The target is a stress responsive protein from Bacillales, and the sequence used here may represent a single domain of it.

Target sequence: MNTSNIKHMVVFKLHGGKNNANAEQFLKISEEELTTIPGVEQFEVLRQVSAKADYDYGFSMVFANQAAYEAYNNHPVHTQYVAERWMKEVSSFQEIDFQIFE

The binder is a minibinder of 77 residues, built from three helices and ending in a short loop.

Starting design: SYRERALRRLKETLDGAKEIMEENGVDPDAEEYDPKENPIASAYLRLRDLYERAEKADPEEFRRTMEEVLDILRSPV

This is the structural model for those sequences.
């Protein structure tokens, strides 16, 4: 990952928290759909392991630069995913975007 | 038509979100939500207000309203 790369992360809870019976399906479908978008690299589905945090899951991905990240956000697959899945399944989230500090 | 399909899709999103909010004790009729504390519920209220505006908008206002809808749907993930 070089200094222009953007690491886009989101940490989130599903309704019902860790007891959500659909969690594995939601995570699987999310990875399948979001990784079809051009420019998404190193997509990872993450599990919370800290006892101090309120978010149970996360996604992490890398974009080559700001333009690639903006194209992802504007992509019809992304907006459809948000409308049809994210808005229904996620109870809370925080978006966290980083670049290498230099 | 594009207008009818866009309104139908947005209505389906709102109905689905509202049902889930109600099932989880989140009031869909609240006046506002803090977007840092309740980002999904905050987005729901904003989309609902935009839907109501879009239903009665002339073509130019409709286009601008749907651009605002897309802005909301772009940002969360």
């Amino acid at each position: 990952m070089n200094t222009s790369n953007i690491k886009h992360m989101v940490v989130f809870k599903l309704h019902g928290g860790k007891n959500n019976a659909n969690a594995e399906q939601f995570l699987k479908i999310s990875e399948e759909e979001l990784t079809t978008i051009p420019g998404v690299e190193q997509f990872e589905v993450l599990r919370q392991v800290s006892a101090k945090a309120d978010y149970d899951y996360g996604f992490s991905m890398v974009f080559a630069n700001q333009a690639a990240y903006e194209a992802y956000n504007n992509h019809p697959v992304h907006t459809q995913y948000v409308a049809e899945r994210w808005m229904k399944e996620v109870s809370s989230f925080q978006e966290i975007d980083f670049q290498i500090f230099e | 038509s594009y207008r009818e399909r866009a309104l139908r899709r947005l209505k389906e999103t709102l109905d689905g979100a509202k049902e889930i909010m109600e099932e989880n004790g989140v009031d869909p009729d609240a006046e506002e939500y803090d977007p840092k504390e309740n980002p999904i519920a905050s987005a729901y209220l904003r989309l609902r207000d935009l839907y109501e505006r879009a239903e009665k908008a002339d073509p130019e206002e409709f286009r601008r309203t749907m651009e605002e809808v897309l802005d909301i749907l772009r940002s969360p993930v």

The site on the target combines a helical stretch, from Tyr72 to Glu89, with the strand residues His8, Val10, Phe93 and Glu95 and the loop residues His15 and Val90. All structures and effects described here come from computational prediction, and none has been measured. Each trial is compared with the current lead, which is initially the starting design.

The first trial changes Val77 to Met at the binder's C terminus, where valine rests against the target's Tyr81 and Trp86 and its backbone hydrogen bonds to His8 and Tyr72. The modelled interaction is essentially unchanged, and valine stays. Methionine reaches further, to the target's Val10 and Leu34, but loses the bond to Tyr72, so the changes may offset each other.

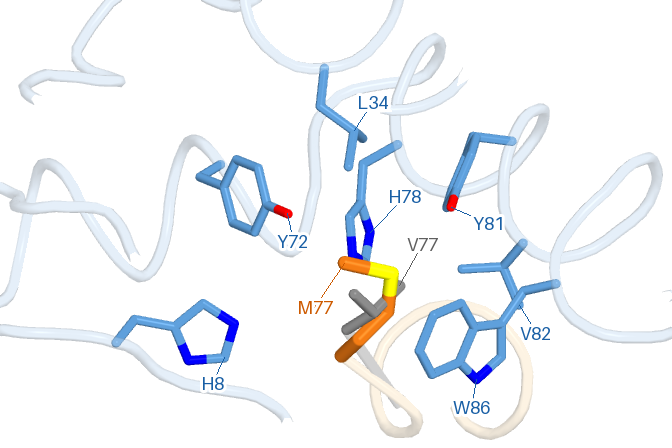
Val77 to Met near the target's His8, Leu34, Tyr81 and Trp86, with the old side chain gray, the new one orange and target residues blue. These views use one predicted model apiece and draw its polar contacts as dashes; the text follows the consensus of the predictions, so the two can differ.

In the binder's second helix, Ile40 is mutated to Phe. The isoleucine lies on a hydrophobic patch formed by the target's Met87, Val90 and Phe93. The result is a large predicted loss. No reliable binding arrangement emerges, possibly because a rigid aromatic ring cannot fit the space that isoleucine fills.

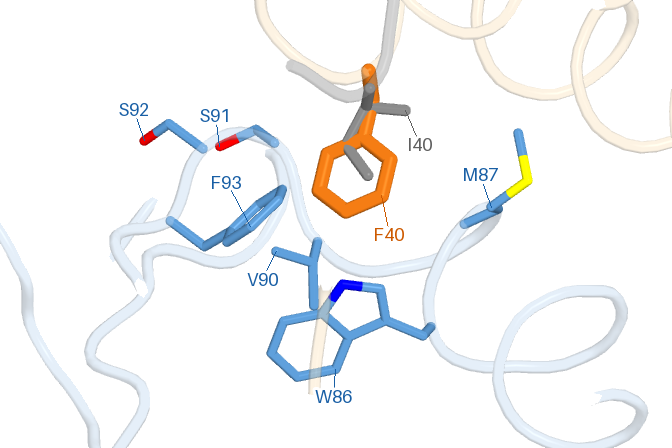
Ile40 to Phe beside the target's Met87, Val90 and Phe93.

Ser75 to Asn alters a residue in the binder's third helix that only grazes the target's Glu95. The mutation is predicted to be harmless, but is not retained. Asparagine makes just glancing contact with the target's Asn73, His78 and Glu95, which suggests that neither side chain contributes much.

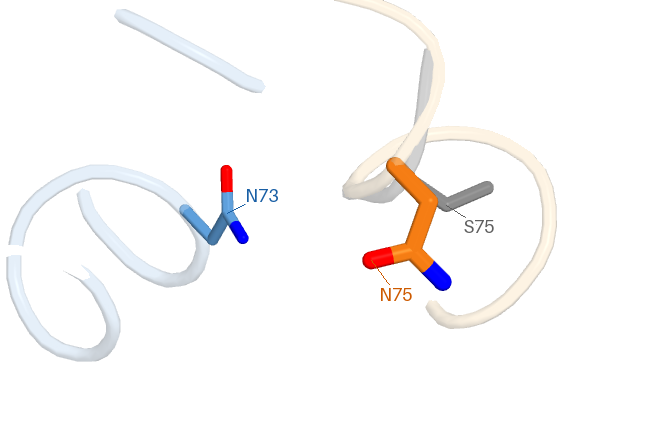
Ser75 to Asn beside the target's Asn73.

On the same helix, Leu73 to Arg replaces a side chain that sits against the target's Thr79, Val82 and Ala83. This is predicted to destabilize the complex severely. The binder can no longer be placed with confidence, and a long, charged side chain is probably a poor match for this mostly nonpolar surface.

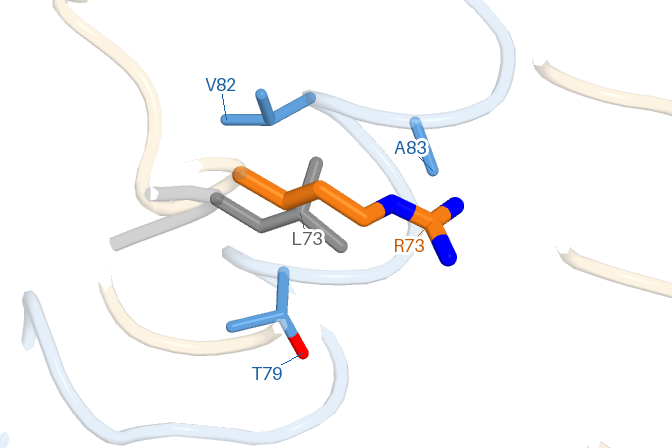
Leu73 to Arg, laid onto the earlier design's pose, with the target's Thr79, Val82 and Ala83.

The next trial changes the binder's Ile40 to Tyr, at its contact with the target's Met87, Val90 and Phe93. The modelled interaction gets much weaker, leaving no dependable structure to inspect. Tyrosine presumably shares the shape problem of phenylalanine, and it also brings a hydroxyl group to a hydrophobic patch.

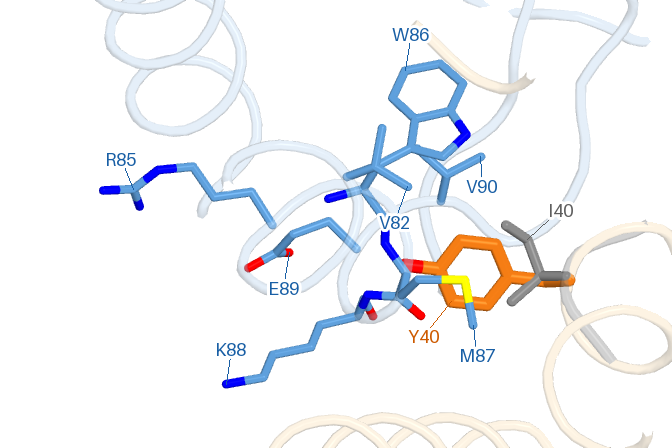
Ile40 to Tyr, overlaid on the earlier design's pose, near the target's Trp86, Met87 and Val90.

Lys56 to Glu reverses a charge in the binder's second helix, at a position with no persistent target contact. The predicted effect is neutral, and lysine remains. Glutamate makes no lasting contact either, so the position is probably too remote for its charge to matter.

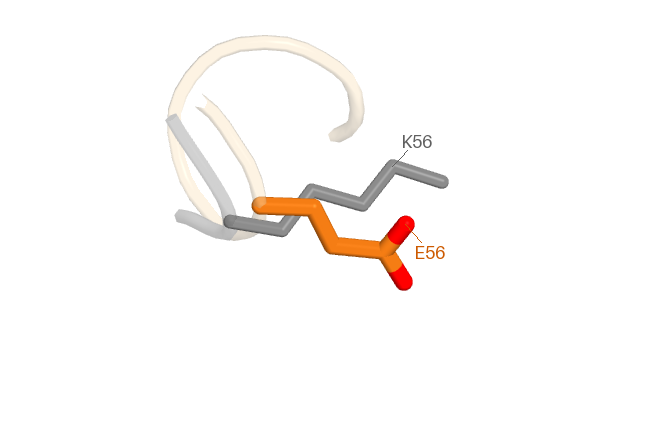
Lys56 to Glu, with no target residue close enough to be drawn.

Leu73 to Ser puts a small polar residue where the binder's leucine meets the target's Thr79, Val82 and Ala83. The predicted effect is strongly negative, and the binder's placement becomes uncertain. Since small serine fares as poorly as large arginine, the loss of leucine's hydrophobic packing is a likelier common cause than crowding.

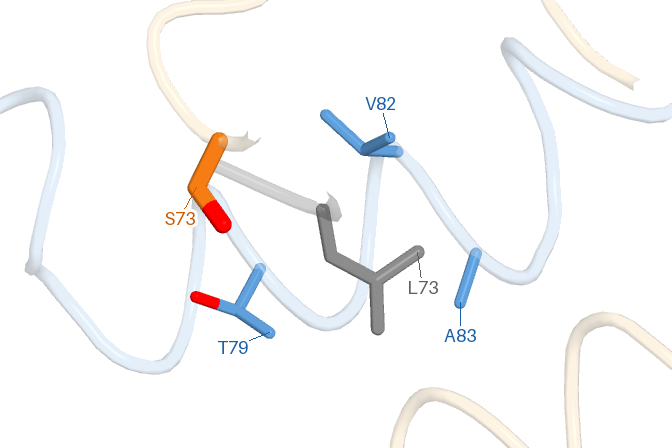
Leu73 to Ser facing the target's Thr79, Val82 and Ala83.

In the binder's first helix, Ile20 is mutated to Asn. The isoleucine leans on the target's His15 and Lys88. There is a large predicted gain, and this variant becomes the current lead. Asparagine hydrogen bonds to the target backbone at Met87 and Val90 and lies against Lys88 and Glu89. Nearby, the binder's Thr13 and Ala17 now touch the target's Met87, and Thr13 bonds to the backbone of the target's Ala83. The benefit may come from the amide's hydrogen bonds, or from the helix settling more closely once the branched isoleucine is gone.

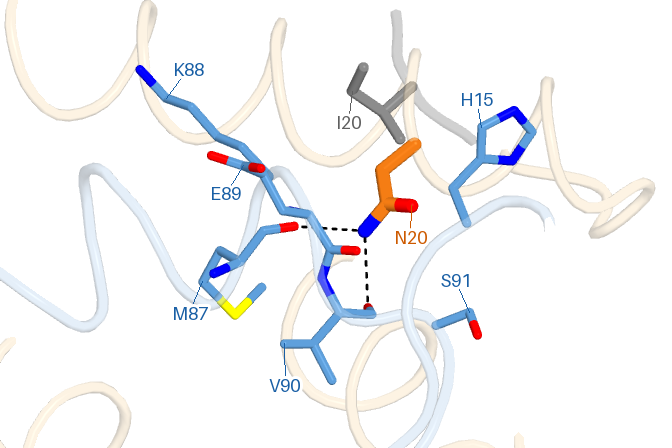
Ile20 to Asn among the target's His15, Met87, Lys88, Glu89 and Val90.

With Asn20 in place, Glu23 to Ala shortens a binder residue one turn further along, which touches the target's His15. The modelled interaction holds steady, and glutamate is kept. Alanine still reaches that histidine, suggesting that the carboxylate is dispensable.

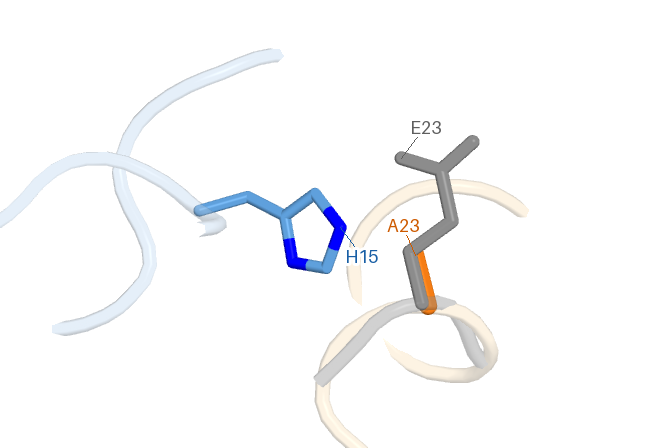
Glu23 to Ala beside the target's His15.

Ile40 to Tyr is now tried in the current lead, where isoleucine still covers the target's Met87, Val90 and Phe93. The mutation is again predicted to be very harmful, with no well-defined bound arrangement. The improved contacts of the first helix apparently cannot compensate for a poor fit here.

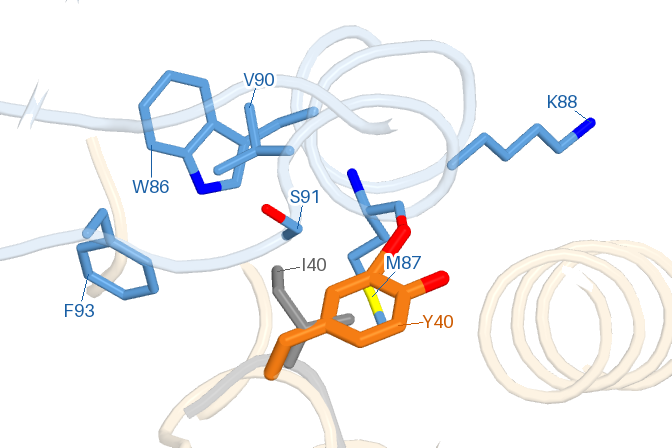
Ile40 to Tyr near the target's Trp86, Met87, Val90 and Phe93.

Arg74 to Leu removes a charge from the binder's third helix, where arginine lies along the target's Asn74 and Thr79. A large predicted loss follows. Leucine touches the target's Asn73 and Asn74, but the binder's Leu73 parts from the target's Thr79, and its Pro76 and Val77 lose backbone hydrogen bonds to the target's His78 and Glu95, respectively. Arginine may suit this polar edge better and so help to position the binder's tail.

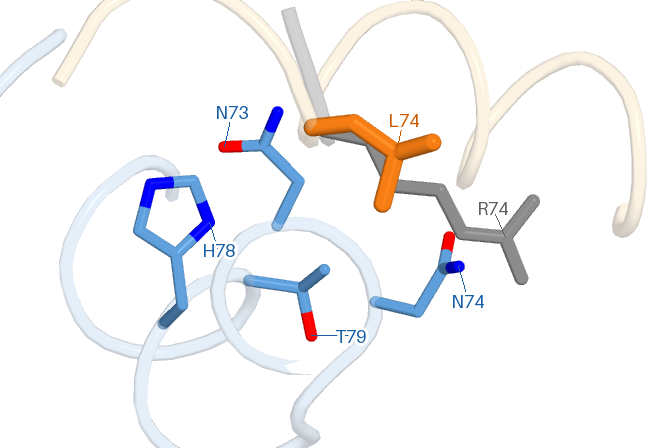
Arg74 to Leu with the target's Asn73, Asn74, His78 and Thr79.

Ile40 to Lys places a flexible, charged side chain where the binder contacts the target's Met87, Val90 and Phe93. This is predicted to destabilize the complex greatly, and no trustworthy binding geometry is found. Burying a charge is probably costly, and together with the aromatic variants this points to a need for a compact hydrophobic residue.

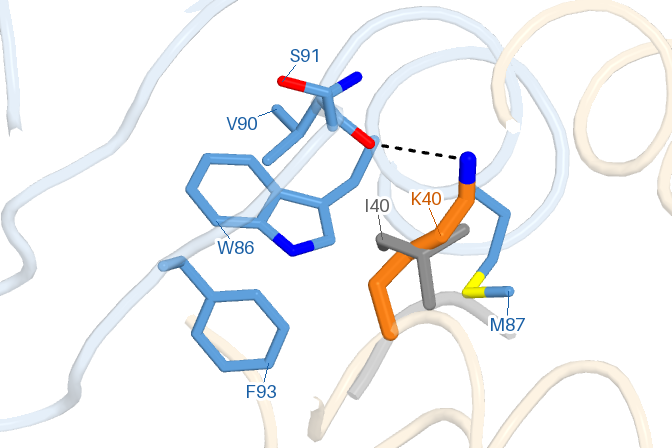
Ile40 to Lys beside the target's Met87, Val90 and Phe93.

Leu73 to Glu introduces an acidic residue at the binder's contact with the target's Thr79, Val82 and Ala83. The modelled interaction becomes far weaker, and the binder's position is unresolved. Positive, neutral polar and negative replacements thus behave alike, consistent with a requirement for nonpolar packing.

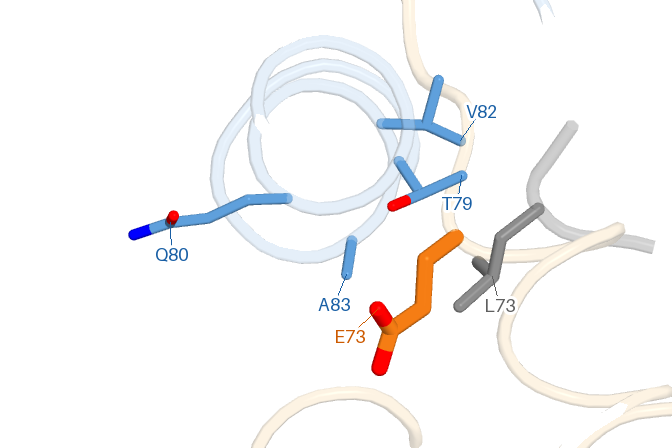
Leu73 to Glu, laid onto the earlier design's pose, with the target's Thr79, Gln80, Val82 and Ala83.

In the binder's terminal loop, Pro76 is mutated to Met. Proline sits against the target's Val82, Trp86 and Phe93, with a backbone hydrogen bond to His78. The mutation is predicted to be helpful and joins Asn20 in the current lead. Methionine keeps that bond and the contacts with Val82 and Phe93, while exchanging Trp86 for the target's Met87. Its flexible nonpolar chain may fill this hydrophobic region better, even though the binder's Asn24 loses a hydrogen bond to the target's His15 and its Val77 loses contact with the target's Tyr81.

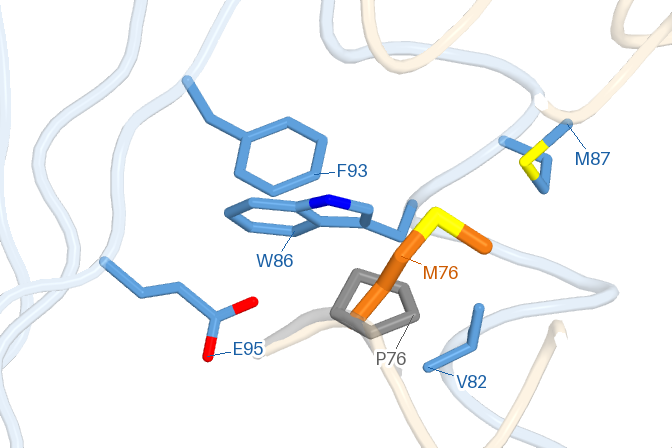
Pro76 to Met among the target's Val82, Trp86, Met87 and Phe93.

Glu23 to Thr replaces a binder residue that now hydrogen bonds to the target's His15. Neither a gain nor a loss is predicted, so the current lead stands. Threonine merely brushes the target's His15 and Gly16, implying that the hydrogen bond is worth little.

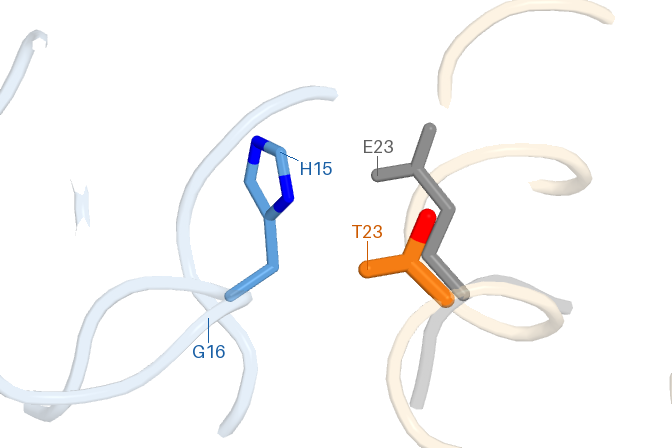
Glu23 to Thr beside the target's His15 and Gly16.

Pro39 to Gly removes a ring in the binder's second helix that rests on the target's Phe93. The modelled interaction stays about the same, and proline is retained. Glycine scarcely reaches Phe93, but the binder's Ile40 gains contact with the target's Trp86, which may make up the difference.

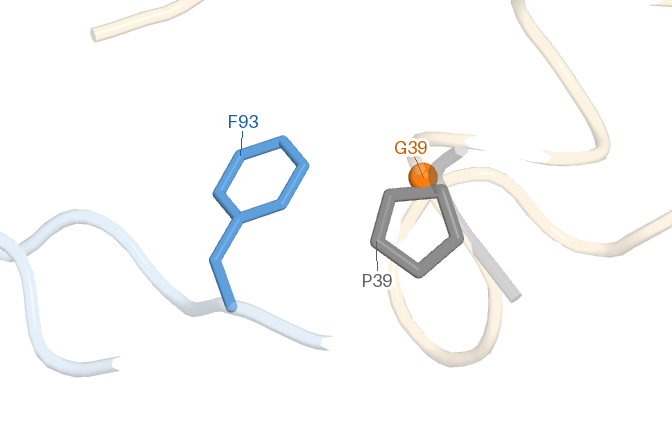
Pro39 to Gly next to the target's Phe93.

Asn20 to Gly removes the binder side chain that bonds to the target backbone at Met87 and Val90 and touches Lys88 and Glu89. The mutation is predicted to be harmless, though it is not carried forward. The glycine backbone bonds to the target's His15, while the binder's Glu23 loses its bond to that residue and its Met76 gains contact with the target's Trp86. Because glycine does about as well as asparagine, the earlier gain probably owes more to removing isoleucine than to the amide's particular bonds.

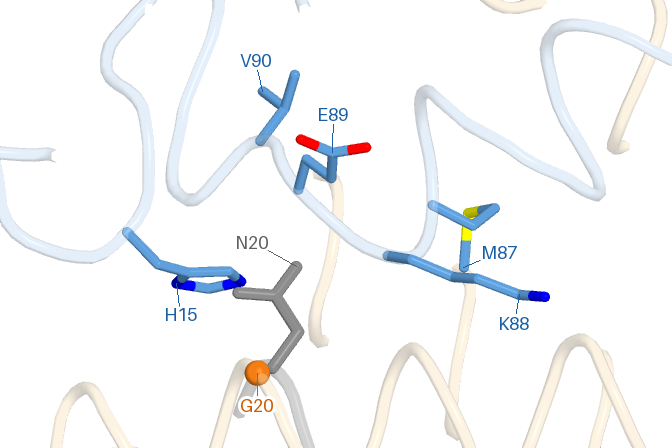
Asn20 to Gly with the target's His15, Met87, Lys88, Glu89 and Val90.

Val77 to Tyr enlarges the binder's terminal residue, which touches the target's Trp86 and bonds through its backbone to His8, Tyr72 and Glu95. The predicted effect is negative. Tyrosine contacts the target's His8, Val10, Tyr81 and Trp86, but its backbone abandons the former partners for His78, which loses its bond to the binder's Met76. Accommodating the rigid ring seems to displace the tail, whereas flexible methionine is tolerated here in the starting design.

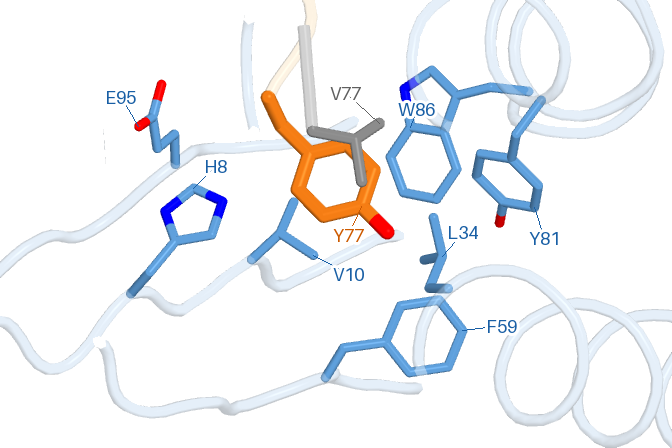
Val77 to Tyr among the target's His8, Val10, Tyr81, Trp86 and Glu95.

Ala43 to Leu adds bulk where the binder's second helix meets the target's Met87. The modelled interaction gets weaker. Leucine touches both Met87 and Phe93 of the target, and the binder's Met76 and Val77 gain contact with the target's Trp86 and Val82, respectively, while its Asn20 parts from the target's Glu89. These contacts do not clearly explain the loss, although the larger side chain may disturb how the helices sit.

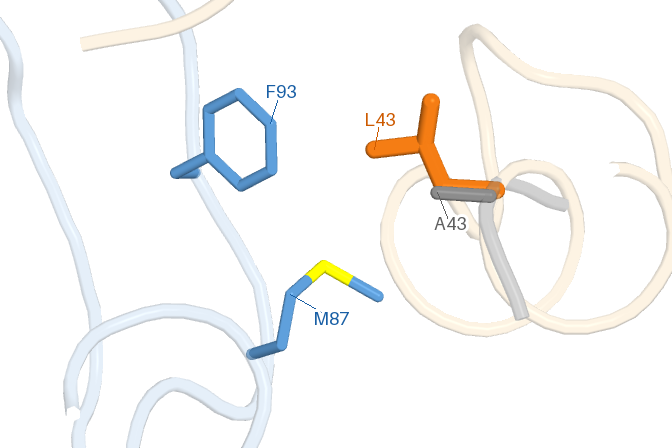
Ala43 to Leu beside the target's Met87 and Phe93.

The best design overall carries Ile20 to Asn and Pro76 to Met. It shows a large predicted gain over the starting design, and its interface is modelled with confidence.

Final design: SYRERALRRLKETLDGAKENMEENGVDPDAEEYDPKENPIASAYLRLRDLYERAEKADPEEFRRTMEEVLDILRSMV

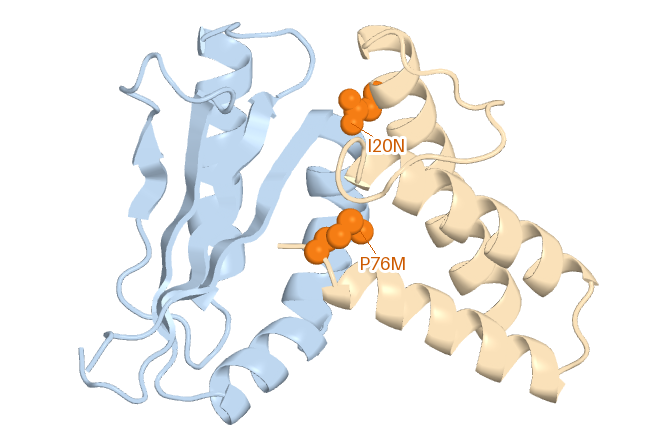
The whole final complex, with the target pale blue, the binder pale orange and the side chains that differ from the start as orange spheres.

The predictions favor a binder that covers the target's hydrophobic surface around Val82, Ala83, Met87, Val90 and Phe93 with nonpolar side chains of suitable size. Ile40 and Leu73 appear to carry this interface, supported by a flexible methionine at position 76 and a small alanine at 43. Around this core, they favor asparagine or glycine over isoleucine at binder position 20, arginine over leucine at 74, and a residue such as valine at 77 that lets the terminal backbone bond to the target. Binder positions 23, 39, 56 and 75 are indifferent to the replacements tried. The changes predicted to be worth avoiding are aromatic or positively charged residues at 40, polar or charged residues at 73, added bulk at 43 and a large ring at 77, the last two even though they touch more of the target.